# Side-chain replacements in a minibinder against a DinB-like protein

The site on this bacterial DinB-like domain-containing protein posed a problem of mixed chemistry: small nonpolar patches on its helices lay among acidic, basic and amide side chains, bordered by a positively charged loop. An 86-residue helical minibinder had to accommodate both kinds of surface. All structures and effects on binding were computed by a predictive model, not measured.

Target sequence: MLRHTLATLAYRGNKALQGAPPEFATYEAGRTPGQILAHICDLFDWALQLADGKHVWRDSTPQKWNADVARFFAGLEAFDQRLASGEPLGVEAERLFQGPVADALTHVGQIAMLRRMAGCPIPGENYFVAKIETGRVGADQAAPVREF

Starting binder sequence: GPGGPTKDEALAYLLRLLEAVFDFLEKNPGALSDEDIKKFARFMTYQRLKILAGKDGGFERVMAQARAAYDAAMAKAEENARRMRQ

Backbone model:
């Protein structure tokens, strides 16, 4: 189940991150979308360390939006491949979901809301019917099945 | 500068390399196989984790390894993109 949640993050994240105008990253709303995206990427670095039983956290500084989008997918791919390897986890899988994965999903939702507030919304979608496939965690996601 | 790159400079360097590959793939869909993309992304993430851990000296070696992976990925992507135009 955890790997399918990563595929869900890839699908929802791709939709929320792609196509944002250049100025979106610095849109002021308490925390900028660039800050939130960098934080999501930090969560994936943290999750990889946790999977190896290490407790390492570092706040990164936001980079160019597209660099951090690339970082988002790179971290997600590495995490998915780590889970797919079958190597023992250094922490319980429930903790990996409860901490970094759930936080990342929440923050993707925040970015989607900020897209709307900044005037560059993404269309609504029925994600229950979306073609979300375990192992498909890159930017090459299927087209929406039912968009609004 | 004196003393070599800082941790932040090394991290930014790795991100520029990652960005360049993904930007090329966006403009040239299919220039790398899914497997090649996964291998490159995993390798670059683990190089970043080495820098974050801050262990064992200079970041130059990690940056050189990241550049070699970037060069290999781009050489393959550029050749495939050229073939797709023919």
């Amino acid at each position: 189940m955890l790997r399918h949640t990563l595929a869900t993050l890839a699908y929802r994240g791709n939709k929320a991150l792609q196509g944002a105008p250049p100025e979106f990253a610095t849109y002021e709303a308490g925390r900028t979308p660039g800050q939130i995206l960098a934080h999501i990427c930090d969560l994936f670095d943290w999750a990889l360390q946790l999977a190896d039983g290490k407790h390492v956290w570092r706040d990164s500084t936001p980079q160019k939006w597209n660099a951090d989008v690339a970082r988002f997918f790179a971290g997600l791919e590495a995490f998915d491949q780590r889970l797919a390897s079958g190597e023992p986890l250094g922490v319980e899988a429930e903790r990996l979901f409860q901490g970094p994965v759930a936080d990342a999903l929440t923050h993707v939702g925040q970015i989607a809301m900020l897209r709307r507030m900044a005037g560059c919304p993404i269309p609504g979608e029925n994600y229950f019917v979306a073609k979300i496939e375990t192992g498909r965690v890159g930017a090459d996601q299927a087209a929406p099945v039912r968009e609004f | 500068g004196p003393g070599g790159p800082t941790k932040d400079e090394a991290l930014a360097y790795l991100l520029r390399l990652l960005e360049a590959v993904f930007d090329f793939l966006e403009k040239n869909p299919g220039a790398l196989s899914d497997e090649d993309i996964k291998k490159f992304a995993r390798f670059m993430t683990y190089q970043r984790l080495k820098i974050l851990a801050g262990k064992d000296g200079g970041f130059e070696r990690v940056m050189a390894q990241a550049r070699a992976a970037y060069d290999a990925a781009m050489a393959k992507a550029e050749e495939n993109a050229r073939r797709m135009r023919q």

Each round made replacements in the parent, the best design up to that point, and was compared with it.

## Facing the target's arginines and Asp45

Round 1 combined L15F, R48E and L49A. Binder Leu15 had touched target Gln63 and Arg71, Arg48 had formed a salt bridge with target Asp45 while lying against Arg71, and Leu49 had contacted target Asp45 and Leu48. Predicted affinity fell sharply, and the variant could not be placed reliably. Turning Asp45's partner into an acid may have caused repulsion, although the replacements were not tested separately.

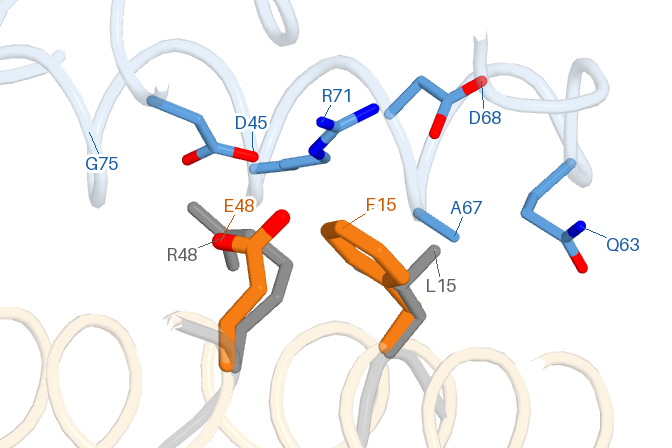
L15F and R48E are overlaid on the parent's pose near target Asp45, Gln63 and Arg71, with old side chains gray, new ones orange and target residues blue. In every panel, a dashed line is a polar contact in that particular model; a bond that most other predictions lack is treated as absent in the text.

Round 2 made L15D alone, putting an acid in place of the leucine beside target Gln63 and Arg71. The variant ranked far higher and became the parent. The binder shifted, and Asp15 took over from Asp8 in a salt bridge with target Arg58. Binder Leu11 met that arginine, the similarly charged Lys7 left it, and Glu19 hydrogen-bonded to the backbone of target Lys64. The acid probably favored a better seating against the basic loop.

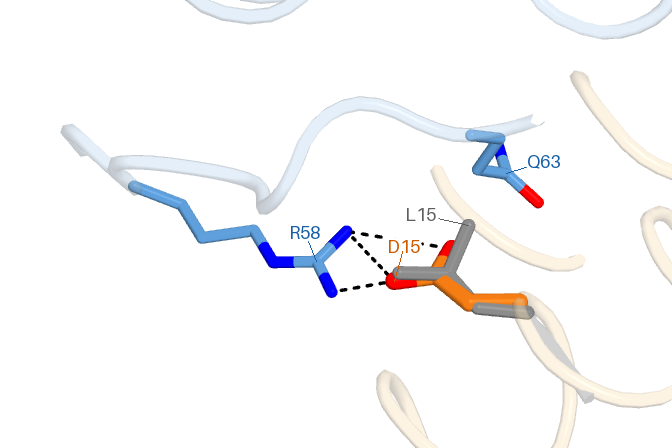
L15D is shown near target Arg58 and Gln63, with the earlier binder overlaid on the new pose.

## Nonpolar contacts along the binder helices

In round 3, L52F enlarged a second-helix residue that had rested against target Asp45 and Val56. Predicted affinity was much lower. The ring also reached target Gln49, Trp57 and Arg58, and the Asp8 salt bridge returned, but binder Arg48 lost contact with target Arg71. The extra bulk may have disturbed the neighboring fit.

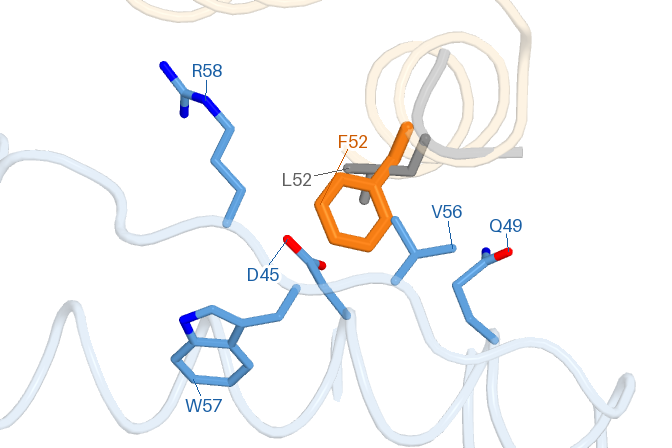
L52F is shown among target Asp45, Gln49, Val56, Trp57 and Arg58.

Round 4 tested F22I in the first helix, where phenylalanine had covered target Asn66, Ala67 and Ala70. The replacement was predicted to be severely damaging, and no dependable arrangement of the complex emerged. Alanines leave a shallow surface that a broad ring plausibly covered better than a shorter, branched side chain.

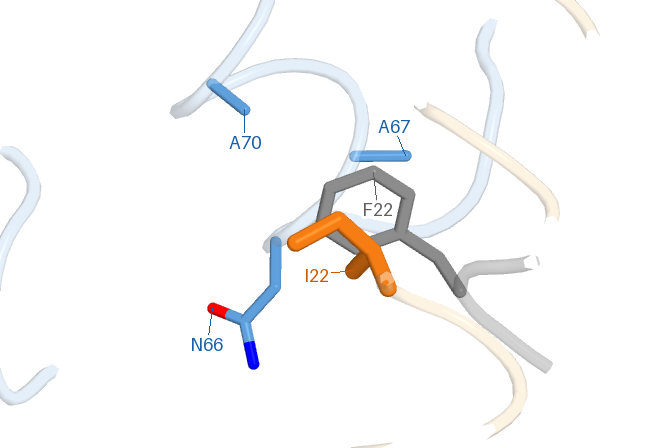
F22I is shown beside target Asn66, Ala67 and Ala70.

## The second helix and its surroundings

Round 5 joined T45I, R48E and L49F. Binder Thr45 had touched target Ala74, Arg48 had paired with target Asp45, and Leu49 had lain against target Asp45 and Leu48. The variant was far inferior by the score, and its position was uncertain. As in round 1, charge reversal opposite Asp45 was a possible cause, but the two larger side chains could also have contributed.

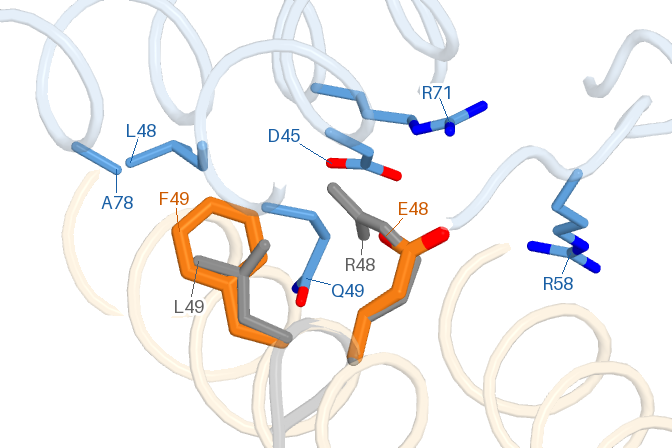
R48E and L49F are overlaid on the parent's pose near target Asp45, Leu48, Arg58 and Arg71.

In round 6, R42E reversed the charge of a residue that had formed a salt bridge with target Glu77. Predicted affinity rose, and the replacement was carried forward. Glu42 lay against target Ala74 and Glu77, while binder Asp8 regained its bridge to target Arg58. These contacts may have outweighed the repulsion between neighboring acids, but they did not clearly explain the gain.

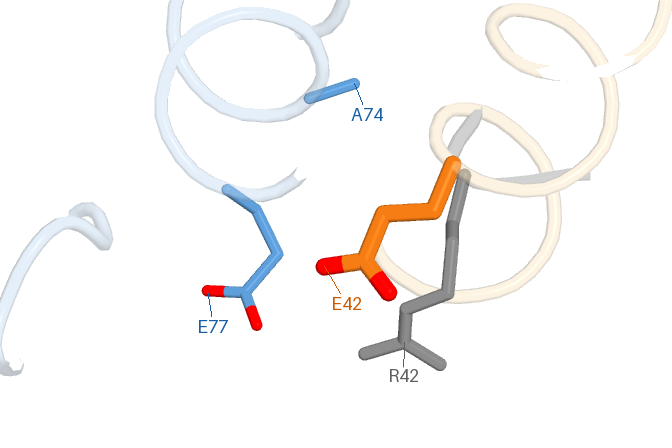
R42E is shown with target Ala74 and Glu77.

Round 7 brought together E26L, L49F and L52G. Binder Glu26 had paired with target Lys64, Leu49 had contacted target Asp45, Leu48 and Gln49, and Leu52 had touched target Asp45, Val56 and Arg58. The variant ranked far lower and had no reliable placement. The missing charge pair, crowding by phenylalanine, or glycine's tendency to loosen helices could each have mattered.

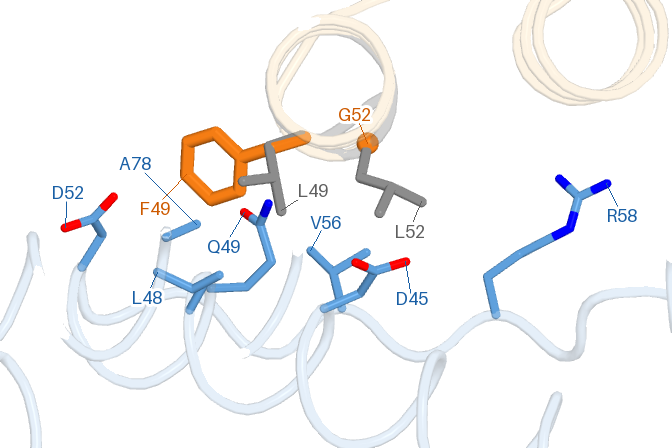
L49F and L52G are overlaid on the parent's pose near target Asp45, Leu48, Val56 and Arg58.

## The interface edge and the third helix

Round 8 introduced D8Y early in the first helix, where aspartate had paired with target Arg58. Predicted affinity fell steeply. The complex could not be modelled with confidence, possibly because tyrosine supplied bulk without the complementary charge.

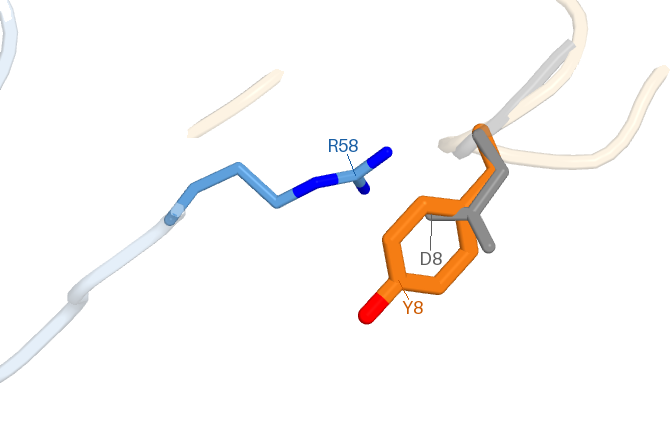
D8Y is overlaid on the parent's pose beside target Arg58.

Round 9 made R61E at a third-helix position with no persistent target contact. The ranking was essentially unchanged, and the parent was retained. Glutamate also found no steady partner, which probably explained the indifference to charge.

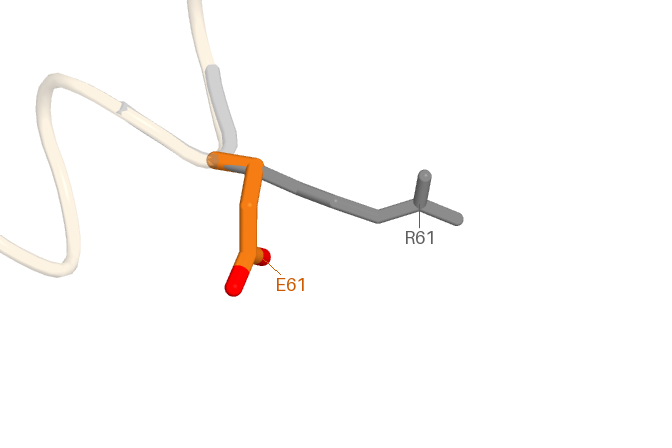
R61E is shown with no target residue close enough to draw.

In round 10, D8A removed the carboxylate that had paired with target Arg58. This variant was much inferior by the score. Ala8 made no lasting contact, and binder Leu52 also lost touch with Arg58. Together with round 8, this suggested that the acid helped hold the target loop in this parent.

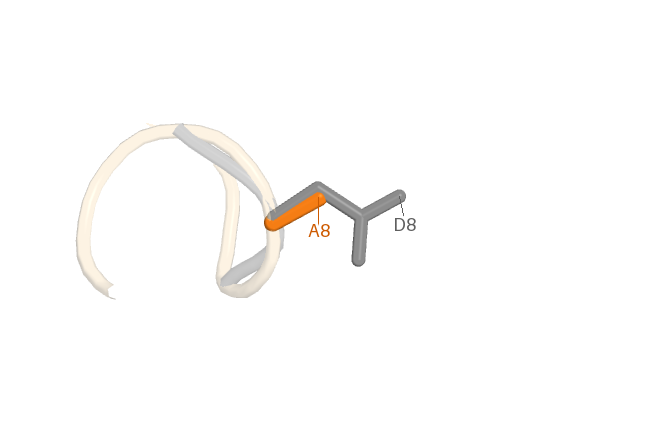
D8A is shown with the earlier binder overlaid on the new pose and no target residue close enough to draw.

## Across the target's helical face

Round 11 combined L18Y, K38R and E42L. Binder Leu18 had touched target Ala67, Lys38 had lacked a steady partner, and Glu42 had lain against target Ala74 and Glu77. Predicted affinity was higher, and the variant became the parent.

Tyr18 contacted target Gln63, Ala67 and Arg71, hydrogen-bonding to the backbone of the latter two. Arg38 formed a salt bridge with target Glu77, and Leu42 rested on target Glu77 and Ala78. Target Arg58 again exchanged binder Asp8 for Asp15. Both the added polar bonds and relief of acid repulsion could have helped, so no single replacement could be credited.

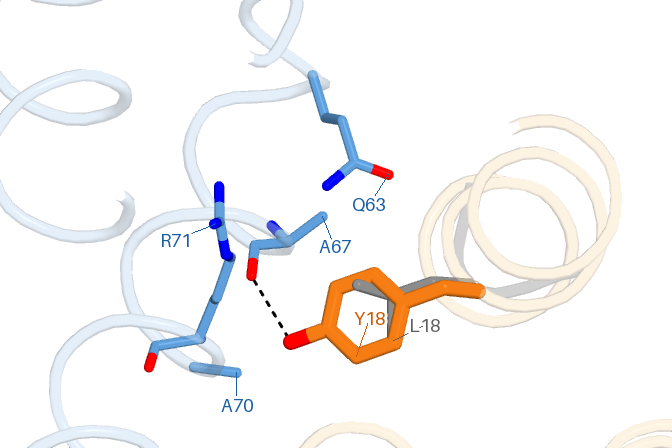
L18Y is shown among target Gln63, Ala67, Ala70 and Arg71.

Round 12 tested F22M, L42F and L49N. Binder Phe22 had covered target Asn66, Ala67 and Ala70, Leu42 had touched target Glu77 and Ala78, and Leu49 had contacted target Asp45, Leu48 and Gln49. The combination ranked lower. Phe42 reached target Gln81 and Asn49 hydrogen-bonded to target Asp45 and Gln49, but Met22 kept only target Ala67. Binder Asp15 ceded its bridge to Asp8, and Tyr46 lost target Ala78 and Gln81. The new hydrogen bonds apparently did not repay these losses.

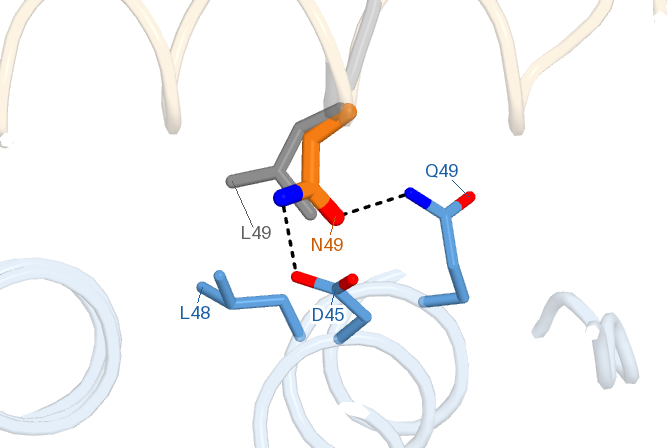
L49N is shown with target Asp45, Leu48 and Gln49.

## The target loop and the flanking positions

Round 13 comprised L49V, A53S and M63A. Binder Leu49 had rested on target Asp45 and Leu48, Ala53 had grazed target Gln49 and Lys54, and Met63 had made no regular contact. The set was predicted to be tolerated, with little change, and was not carried forward. Val49 lost the leucine's packing but kept its backbone hydrogen bond to target Gln49, while the other two positions behaved as before. That packing therefore seemed dispensable here.

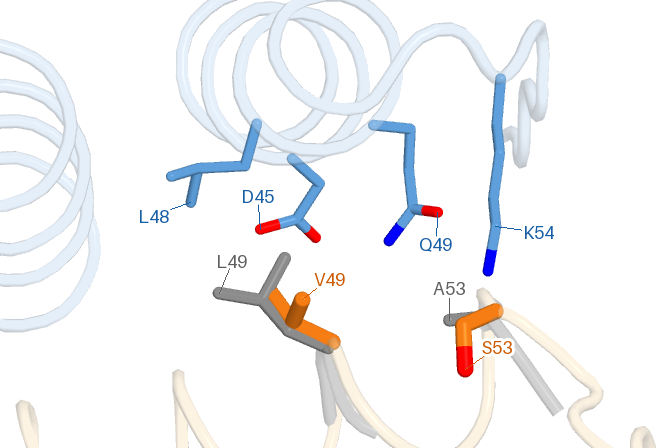
L49V and A53S are shown near target Asp45, Leu48, Gln49 and Lys54.

In round 14, E19W replaced a glutamate that had touched target Gln63 and Lys64 and hydrogen-bonded to the latter's backbone. Predicted affinity stayed about level, and the parent was kept. Tryptophan touched both residues without that bond, and binder Asp15 gained a backbone hydrogen bond with target Gln63, perhaps in compensation.

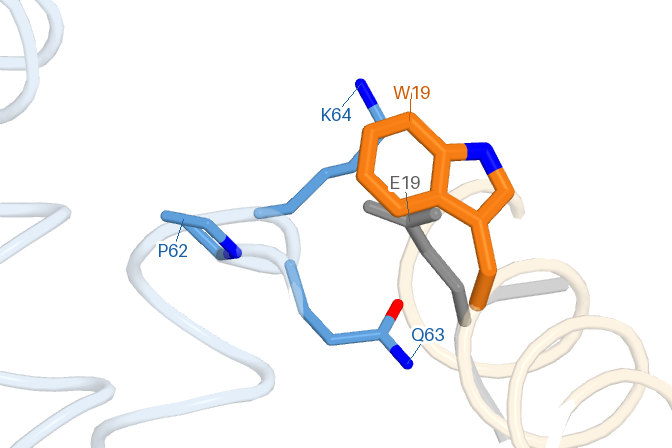
E19W is shown beside target Pro62, Gln63 and Lys64.

Round 15 combined F22N, E26A and L42R. Binder Phe22 had spanned target Asn66, Ala67 and Ala70, Glu26 had paired with target Lys64, and Leu42 had met target Glu77 and Ala78. The variant ranked far lower, with no trustworthy placement. Earlier parents had accommodated Arg42, so loss of the ring or the acid seemed the likelier cause, though neither was isolated here.

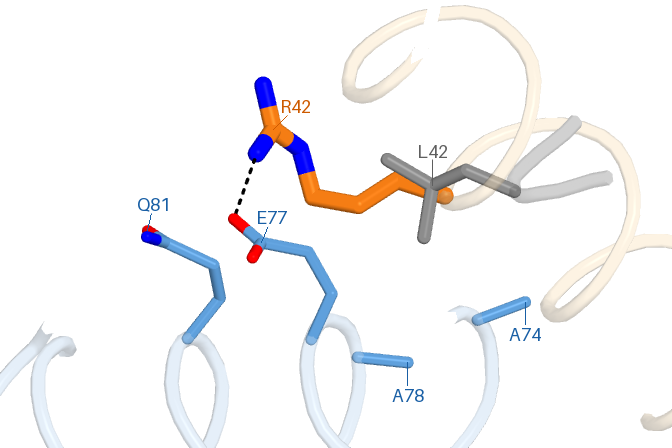
L42R is shown near target Ala74, Glu77, Ala78 and Gln81.

Round 16 placed G54M in a binder loop, at a glycine without sustained target contact. The variant ranked about the same and was not adopted. Methionine likewise engaged nothing steadily, suggesting that the position lay outside the interface.

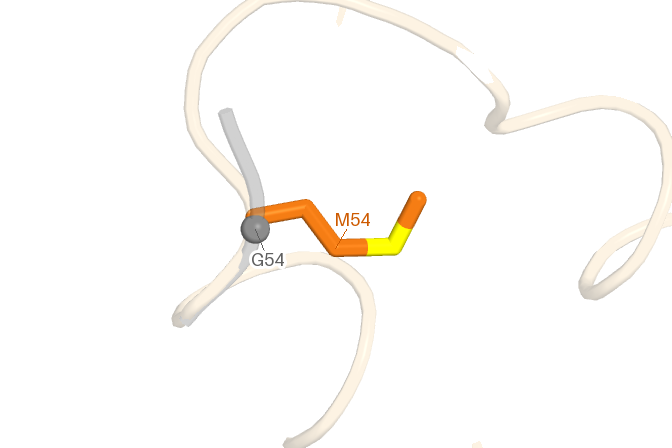
G54M is shown with no target residue near enough to draw.

## The interface as a whole

The best design came from round 11 and ranked far higher than the start. It carried L15D, L18Y, K38R and R42L, the last by way of glutamate.

Final binder sequence: GPGGPTKDEALAYLDRLYEAVFDFLEKNPGALSDEDIRKFALFMTYQRLKILAGKDGGFERVMAQARAAYDAAMAKAEENARRMRQ

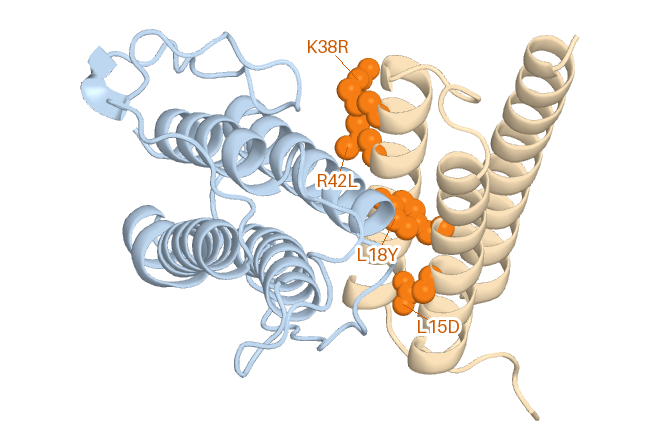
The final complex is shown with the target pale blue, the binder pale orange and side chains that differ from the start as orange spheres.

On the binder's first helix, the predictions favored acids facing the target's basic loop: Asp15 for target Arg58, and Asp23 and Glu26 for target Lys64. They also favored aromatic coverage around target Ala67, with direct support for Phe22 and support for Tyr18 only in combination. On the second helix, the preferred design set Arg38 and Arg48 against target Glu77 and Asp45, respectively, with leucines at positions 42 and 52 and Tyr46 hydrogen-bonded to target Gln81.

The predictions argued against giving up the ring at binder position 22, placing phenylalanine at 52, or removing Asp8 while it paired with target Arg58. Reversing Arg48 and removing Glu26 were also suspect, though tested only in combinations. Positions 54 and 61 accepted change, as did 19 with tryptophan and 49 with valine. Overall, the modelled site favored well-placed charges and fitted side chains over additional contacts alone.